# Antibody mutations at the surface of a bacterial glutaredoxin family protein

The surface covered by the binder, an antibody Fv, comprised several strands of a bacterial glutaredoxin family protein and the helices and loops beside them. All structures and effects on binding described here came from a prediction model, not from laboratory measurement.

Target sequence: MQLQFILKLLHSGLMPDPRHVLLYTRKGCHLCEIVKESLVKLERRGLFRWQEVDVDADDQLRRQFTDEVPVVFIDGRKAFKYRMDEREFLRKLAI

Starting design: VH: DVQLKQSGPGLVQPSQSLSITCTVSGFSLTDDLVHWVRQSPGKGLEWLGVIFSDGITIYNAAFISRLTISKDNSKSQVFFKMNSLQANDTGIYYCGRMFFFADQNYWGQGTSVTVSS VL: DIQMTQTTSSLSASLGDRVTISCRASQDVYKNLNWYQQKPDGTVKLLIYYTSKLSSGVPSRFSGSGSGTDYSLTISNLEQEDIATYFCQQNRIVRLTFGGGTKLEIK

Predicted complex (target, then binder):
């Protein structure tokens, strides 16, 4: 399914509510800032909303994620680790 | 459509526990988070905690010693248990999906809790 | 954590007035800013999400604006039913935080 067709369906309102994306991050993480910048840019399309999870704000999260950030979840499923390709992200939103 | 339905007692004796069950429909607990918020006359709106799709919980630090949030994905139920209630815990307790997707309101109907003095 | 500050704790206005309520975040929330209305009877209603989008069933006299750390809720043509306390709330990070509230009374 071509990306442009998927975007047409989303813009036409034939898709459900915007997807929920979680970005697991920590302060001082350069790769995390790169992914954050991509999400801020892409969010303007209205296809998803996203939140940050600071893995250092909770001991359970710190143990679970250790040094493994950034991680991107889409609707509760891990989608990316360390780097996020924007075209692949948009394709995963359509699934 | 998305719904969150709450059950649990409305009147609690001091020092006892509050248990609320939030039953969700229209989405899977493996796909999204469920937050808990309360509203009280003296403190306004307070975020209490959240349970993630994978079962991890994060709590407001003021409540972490007495609050447990859990869930059963197969029953589409989220459980809220808070111990050692006092009079200032009186308020309305909500489960909700939707602080993020609020173009359709996805709050539970609320559980009014009165802690008798 | 992201702290949300509403410096005006209360204000009074007349029916038909235009009122603006301010909210400041301790860091950029990237427009992930909601506004809630708490009625005197304790009822809570989401008014505005993502800075400026109206929740379903909210009258168009409510509007929101802002970016970065500075946000506002504007109520035009005040009505009696608008007697309430208004809270901002950020959802940029999963640990949600609310402002302290601005109590609005109508003369």
């Amino acid at each position: 399914m071509q990306l442009q067709f998927i975007l047409k369906l989303l813009h036409s309102g034939l898709m459900p509510d915007p997807r929920h994306v979680l970005l697991y991050t920590r302060k001082g993480c350069h790769l995390c800032e790169i992914v954050k910048e991509s999400l801020v840019k892409l969010e303007r399309r209205g296809l998803f909303r996203w939140q940050e999870v600071d893995v250092d704000a909770d001991d359970q999260l710190r143990r679970q994620f250790t040094d493994e950030v950034p991680v991107v979840f889409i609707d509760g499923r891990k989608a990316f680790k360390y780097r996020m390709d924007e075209r692949e992200f948009l394709r995963k939103l359509a699934i | 459509d998305v719904q969150l339905k709450q059950s649990g007692p409305g009147l609690v004796q001091p020092s006892q526990s509050l248990s609320i069950t939030c039953t969700v429909s229209g989405f899977s607990l493996t796909d999204d988070l469920v937050h808990w918020v309360r509203q009280s006359p003296g403190k306004g709106l307070e975020w209490l905690g959240v349970i993630f799709s994978d079962g991890i919980t994060i709590y407001n630090a003021a409540f972490i010693s007495r609050l447990t949030i859990s869930k059963d994905n197969s029953k589409s139920q989220v459980f809220f248990k808070m111990n050692s209630l006092q009079a200032n815990d009186t308020g309305i307790y909500y489960c909700g999906r939707m602080f993020f997707f609020a173009d359709q309101n996805y709050w539970g109907q609320g559980t009014s809790v009165t802690v008798s003095s | 954590d992201i702290q949300m500050t509403q410096t005006t704790s209360s204000l009074s206005a007349s029916l038909g007035d235009r009122v603006t309520i301010s909210c400041r975040a301790s860091q950029d929330v990237y427009k992930n800013l909601n506004w809630y209305q708490q009625k005197p009877d304790g009822t809570v209603k989401l008014l505005i999400y993502y800075t400026s989008k109206l929740s379903s069933g909210v009258p168009s006299r409510f509007s929101g604006s802002g970016s970065g750390t500075d946000y506002s809720l504007t109520i035009s043509n005040l009505e009696q039913e608008d007697i309430a306390t208004y809270f901002c709330q950020q959802n940029r990070i999963v640990r949600l935080t609310f402002g302290g509230g601005t109590k609005l009374e109508i003369k």

The prefixes H: and L: mark the antibody's heavy and light chains, each numbered sequentially, and unprefixed residues belong to the target. The heavy chain initially covered strand residues H20, L22 and Y24 and the helix bearing L61 and Q64. The light chain met the strand from R49 to V53 and the helix bearing V40 and E43. Each trial was compared with the current lead, at first the starting design.

## 1. H:D32S + L:N91D

This pair left the modelled likelihood of binding about the same and was not kept. In CDR-H1, serine lost the aspartate's hydrogen bond to H20, while H:F52 and H:I56 shed some packing. In CDR-L3, L:D91 preserved a backbone hydrogen bond to Q51 and added a salt bridge to R49. Gains and losses may have cancelled.

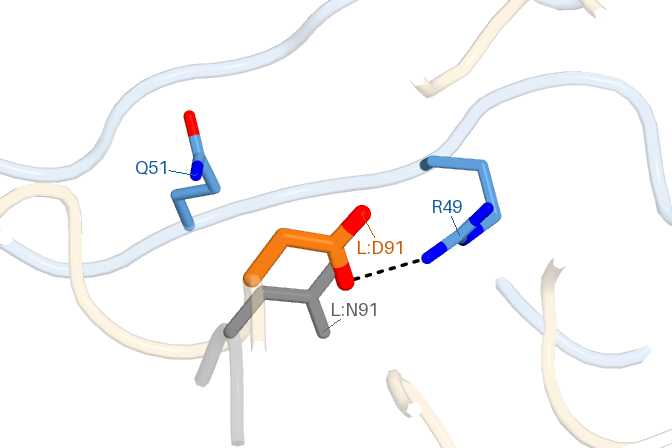
L:N91D near R49 and Q51, with the old side chain gray, the new one orange and target residues blue. In every panel, a dashed line is a polar contact in that particular model; the text follows the consensus of the predictions, so the two can differ.

## 2. L:R92F

With L:R92F, the design was far less likely to bind, by the model. This CDR-L3 arginine had rested against W50 and held E52 through both a backbone hydrogen bond and a salt bridge. The variant could not be placed reliably, perhaps because phenylalanine offered no charge to this acidic neighbourhood.

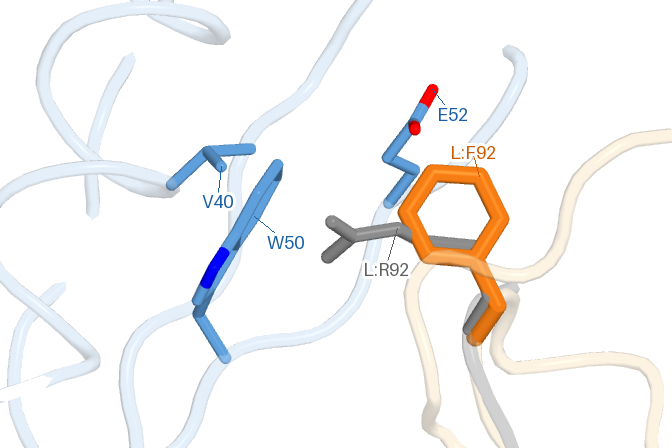
L:R92F overlaid on the earlier pose, beside V40, W50 and E52.

## 3. H:F101L + L:R95S

The model judged this combination much less likely to bind. H:F101 in CDR-H3 had lain against P18, R19, H20 and R49, whereas L:R95 in CDR-L3 only grazed A57. Both side chains became smaller, but with the variant's position uncertain, neither could be singled out.

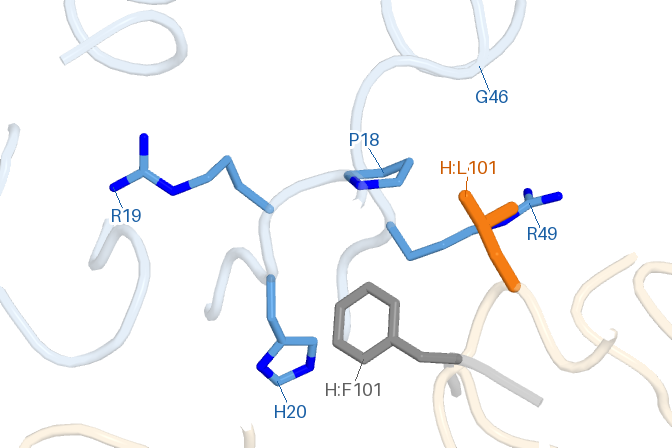
H:F101L among P18, R19, H20 and R49.

## 4. L:Y30W

L:Y30W sharply lowered the predicted chance of binding. The CDR-L1 tyrosine had leaned on helix residue V40, and its replacement yielded no dependable complex. The larger indole may have fitted poorly against the helix.

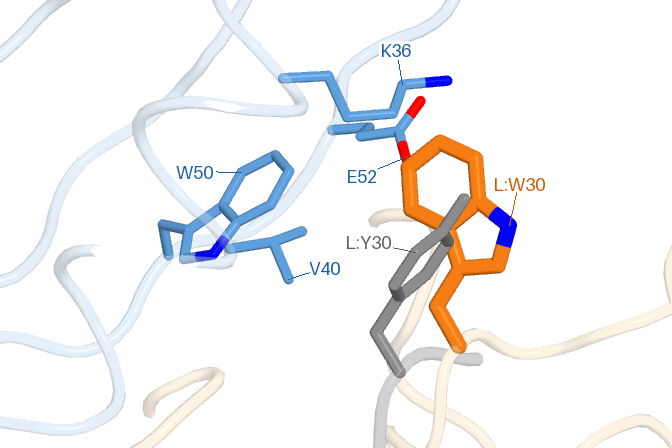
L:Y30W superimposed on the earlier pose, near K36, V40, W50 and E52.

## 5. H:D103I

Binding became far less likely, by the model, after H:D103I. This CDR-H3 aspartate had sat near the similarly charged D17, so its removal might have been expected to relieve repulsion. Instead the docking became uncertain, a result the contacts did not explain.

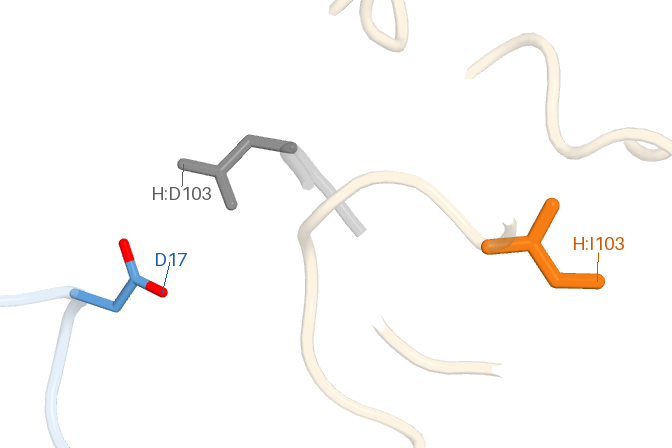
H:D103I laid over the earlier pose, beside D17.

## 6. H:S53L

The H:S53L variant was less likely to bind, by the model, and had no well-defined placement. The CDR-H2 serine had only brushed G76. Leucine may have been too bulky or too nonpolar beside that target loop.

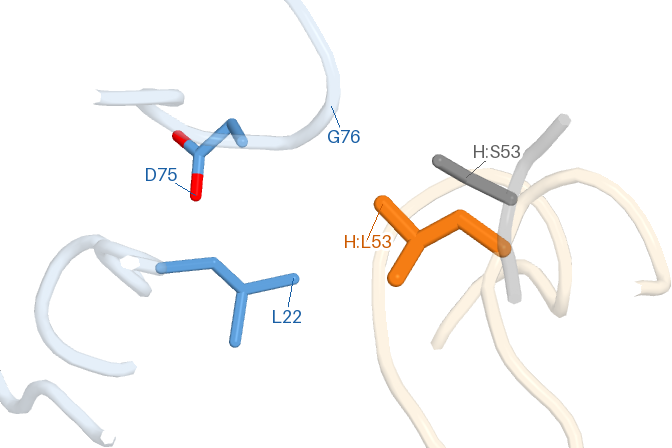
H:S53L near L22, D75 and G76.

## 7. H:F52D

H:F52D made predicted binding much less likely. The CDR-H2 phenylalanine had covered L22, Y24 and V53, a hydrophobic patch on the strands. No reliable complex emerged with aspartate, which would presumably have covered less of the patch and been costly to bury.

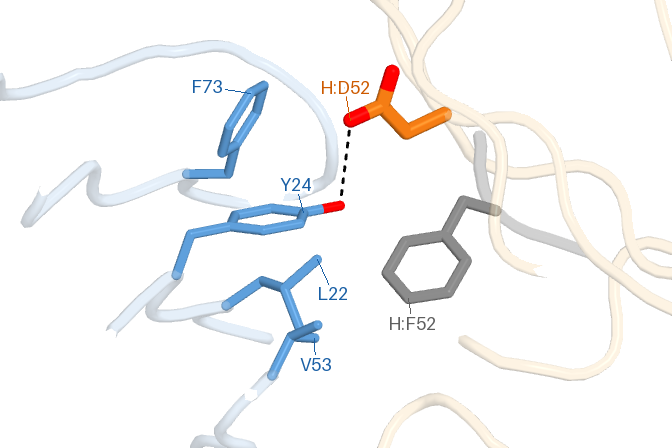
H:F52D facing L22, Y24, V53 and F73.

## 8. H:L33Y

For H:L33Y, the modelled likelihood of binding fell steeply. The CDR-H1 leucine had nestled against H20. Tyrosine left the arrangement unresolved, possibly because its longer, rigid side chain lacked room.

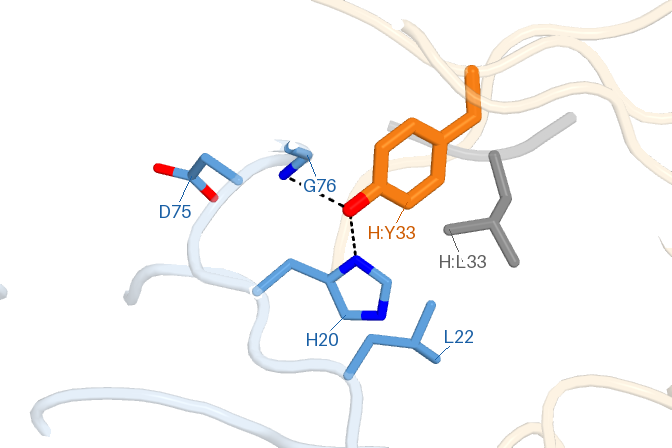
H:L33Y beside H20, L22, D75 and G76.

## 9. H:D54E + L:V94A

Together these mutations were far less likely to support binding, by the model. H:D54 in CDR-H2 had hydrogen-bonded to Q64, and L:V94 in CDR-L3 had paired with the E52 backbone while touching V53. Alanine offered less nonpolar surface and glutamate moved a charge outward, but without a trustworthy structure their effects were inseparable.

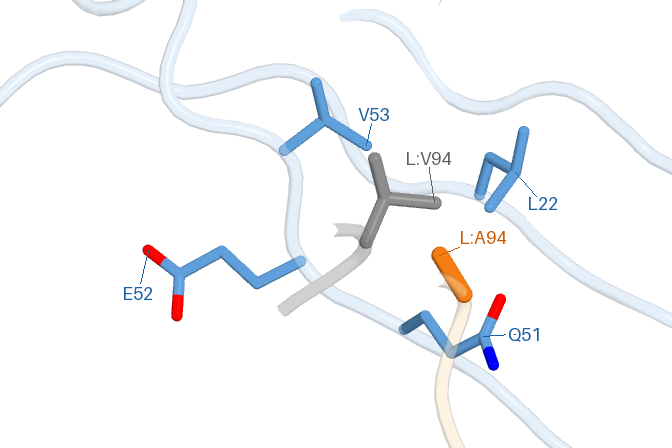
L:V94A near L22, Q51, E52 and V53.

## 10. H:D32N + H:I58F

The model rated this variant much less likely to bind and could not position it firmly. H:D32 had hydrogen-bonded to H20, and H:I58 in CDR-H2 had contacted D58 and L61. Either the lost charge or the added bulk could have been responsible.

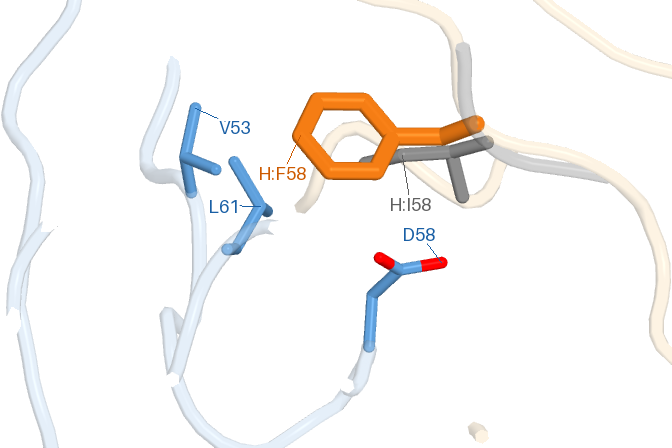
H:I58F overlaid on the earlier pose, near V53, D58 and L61.

## 11. L:Y50G + L:I93R

This pair reduced the predicted likelihood of binding. L:Y50 in CDR-L2 had lain against E43 and R49, and L:I93 in CDR-L3 against E52. Arginine might have complemented E52, while glycine removed an entire ring, but the placement was too doubtful to assess either.

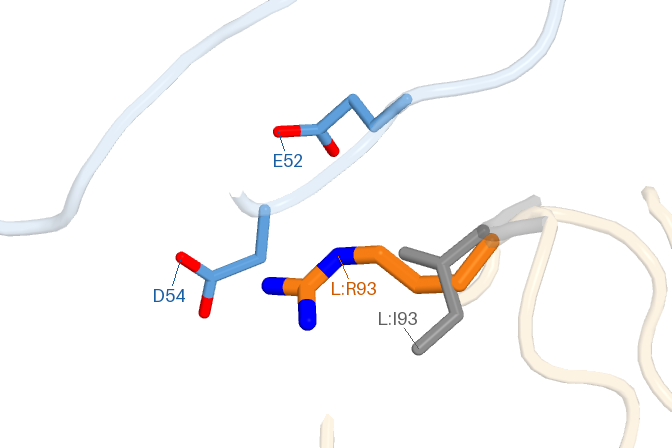
L:I93R beside E52 and D54.

## 12. H:D32S + L:L96N

By the model, these mutations made binding far less likely. H:D32 had bonded to H20, and L:L96 in CDR-L3 had only skimmed Q51; the variant found no convincing orientation. Since H:D32S had been tolerated in trial 1, suspicion fell on L:L96N, although L:N91D might have compensated in that earlier pair.

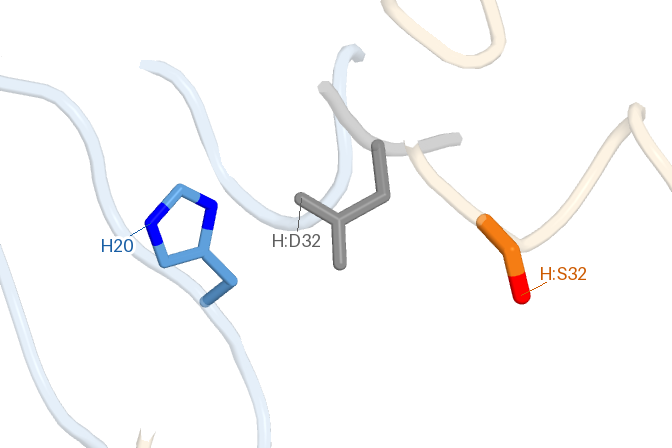
H:D32S next to H20.

## 13. L:R92L

L:R92L was likewise predicted to be much less likely to bind, with no settled complex. Leucine might have retained some contact with W50 but could not replace the salt bridge to E52. Together with trial 2, this suggested that hydrophobic contact alone was insufficient here.

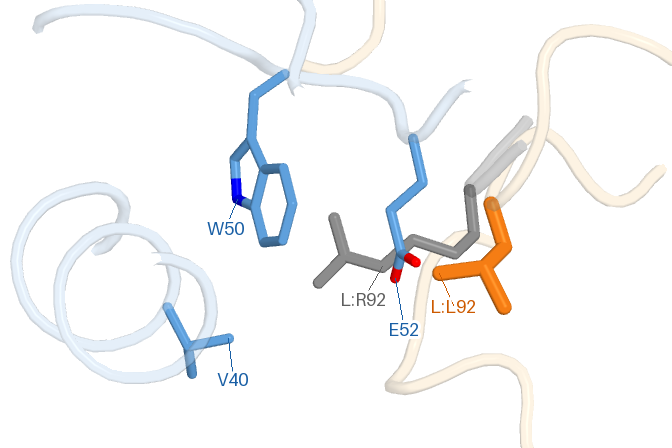
L:R92L superimposed on the earlier pose, near V40, W50 and E52.

## 14. H:D54Q

H:D54Q made the design more likely to bind, by the model, and became the current lead. The aspartate's hydrogen bond to Q64 gave way to one between glutamine and Y24. Elsewhere, L:V94 gained contact with Q51, H:F101 left R19, and H:D103 no longer sat near D17. A longer, neutral amide apparently suited this edge of the hydrophobic patch.

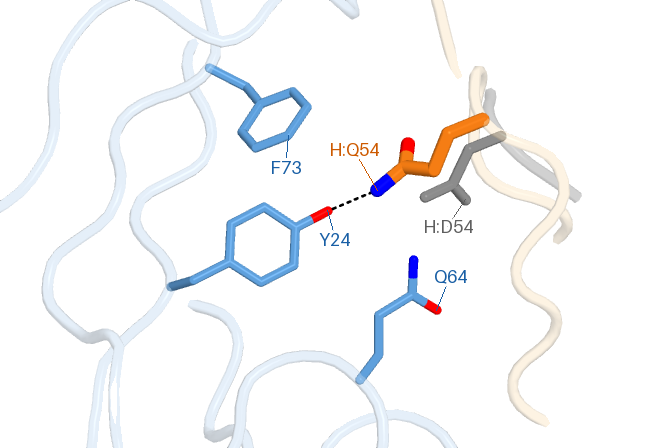
H:D54Q among Y24, Q64 and F73.

## 15. L:Y50F + L:R92K

The model found this pair less likely to bind than the current lead. Phenylalanine touched R49 only lightly where tyrosine had pressed against it. Lysine kept the E52 salt bridge and escaped the like charge of K36, but lost the W50 contact and the backbone bond to E52. H:F100 also left H20. Charge alone may not have replaced arginine, although L:Y50F could have contributed.

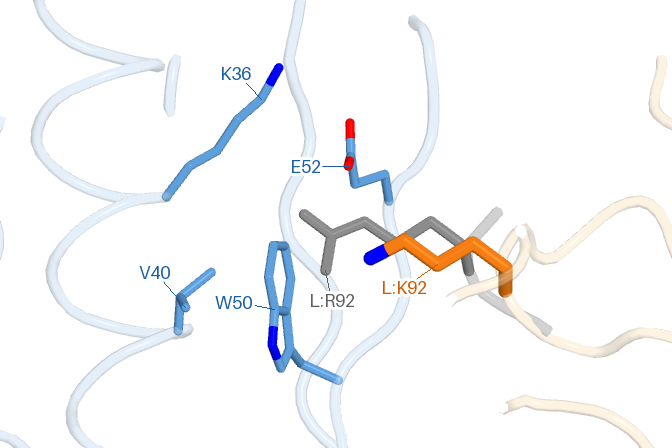
L:R92K near K36, V40, W50 and E52.

## 16. L:N32S + L:I93D

Predicted binding became more likely with this pair, which was carried forward. In CDR-L1, serine gave up slight contacts with E43 and W50, while L:D93 grazed Q51 and E52 much as isoleucine had. The clearer change involved L:R92, which moved its salt bridge from E52 to E43 and gained a hydrogen bond to the W50 backbone; H:I56 meanwhile left Q64. The benefit may therefore have been indirect and could not be assigned to either mutation.

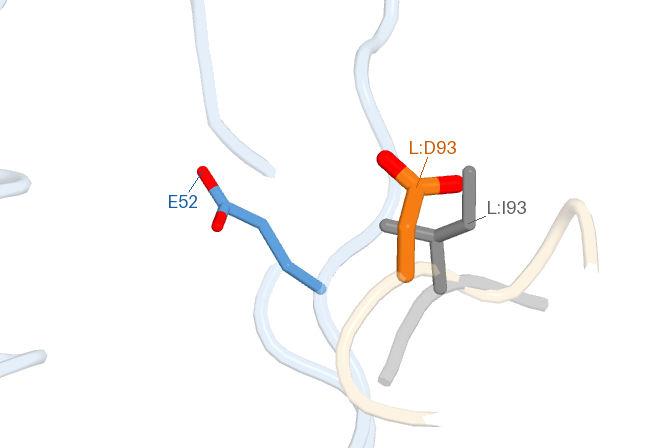
L:I93D beside E52.

## 17. H:I56Q + H:F99G

These mutations left the design less likely to bind, by the model. In CDR-H2, H:Q56 kept the L61 contact and traded packing on Q60 for a hydrogen bond to Q64. Glycine removed light CDR-H3 contacts with D17, P18 and H20. The hydrogen bonds from H:D31 to G76 and H:Q54 to Y24 disappeared, H:I58 left D58, and H:D103 again approached D17. These scattered losses probably outweighed the new bond.

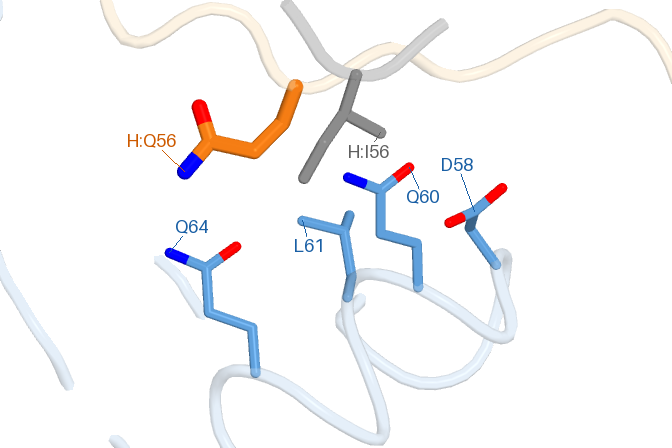
H:I56Q among D58, Q60, L61 and Q64.

## 18. H:F101G + L:N91D

The model considered this variant more likely to bind, and it became the current lead. Glycine surrendered the phenylalanine's remaining contact, with P18, while H:F99 gained packing on W50 and Q51. As in trial 1, L:D91 added a salt bridge to R49 and kept the backbone bond to Q51. CDR-H3 may have resettled once the ring was removed, but neither mutation was tested alone.

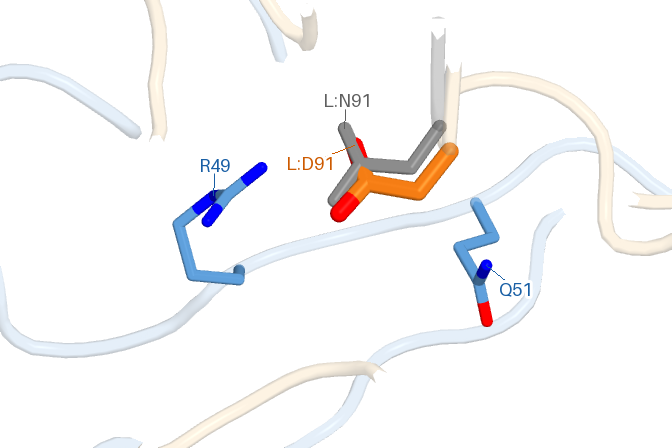
L:N91D beside R49 and Q51.

## The final design and what the target favors

The best design carried H:D54Q + H:F101G + L:N32S + L:N91D + L:I93D. By the model, it was far more likely to bind than the starting design, and its interface was predicted with confidence.

Final design: VH: DVQLKQSGPGLVQPSQSLSITCTVSGFSLTDDLVHWVRQSPGKGLEWLGVIFSQGITIYNAAFISRLTISKDNSKSQVFFKMNSLQANDTGIYYCGRMFFGADQNYWGQGTSVTVSS VL: DIQMTQTTSSLSASLGDRVTISCRASQDVYKSLNWYQQKPDGTVKLLIYYTSKLSSGVPSRFSGSGSGTDYSLTISNLEQEDIATYFCQQDRDVRLTFGGGTKLEIK

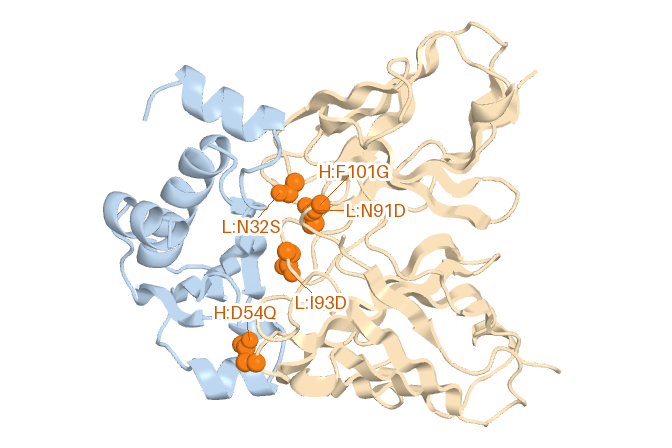
The whole final complex, with the target pale blue, the binder pale orange and side chains that differ from the start as orange spheres.

The predictions favored polar complementarity along the strand from R49 to V53. In the final complex, R49 was met by the acidic L:D91 and the hydroxyl of L:S32. L:R92 bridged to E43 and lay against W50, while L:D91, L:R92 and L:V94 made backbone hydrogen bonds with the strand. On the heavy chain, the acidic H:D31 and H:D32 engaged R77 and H20. Glutamine was preferred to aspartate at H:54, although its bond to Y24 was not evident in the final complex.

Nonpolar and aromatic side chains carried the rest: H:F52 over L22, Y24 and V53, H:L33 on L22, H:I56 and H:I58 on L61, H:F99 and H:F100 around R49, and L:Y30 and L:Y50 against the helix bearing V40 and E43. A ring at H:101 was dispensable in this setting. The predictions argued against hydrophobic replacements for L:R92, aspartate at H:52, isoleucine at H:103, and the bulkier residues tried at L:30, H:33 and H:53.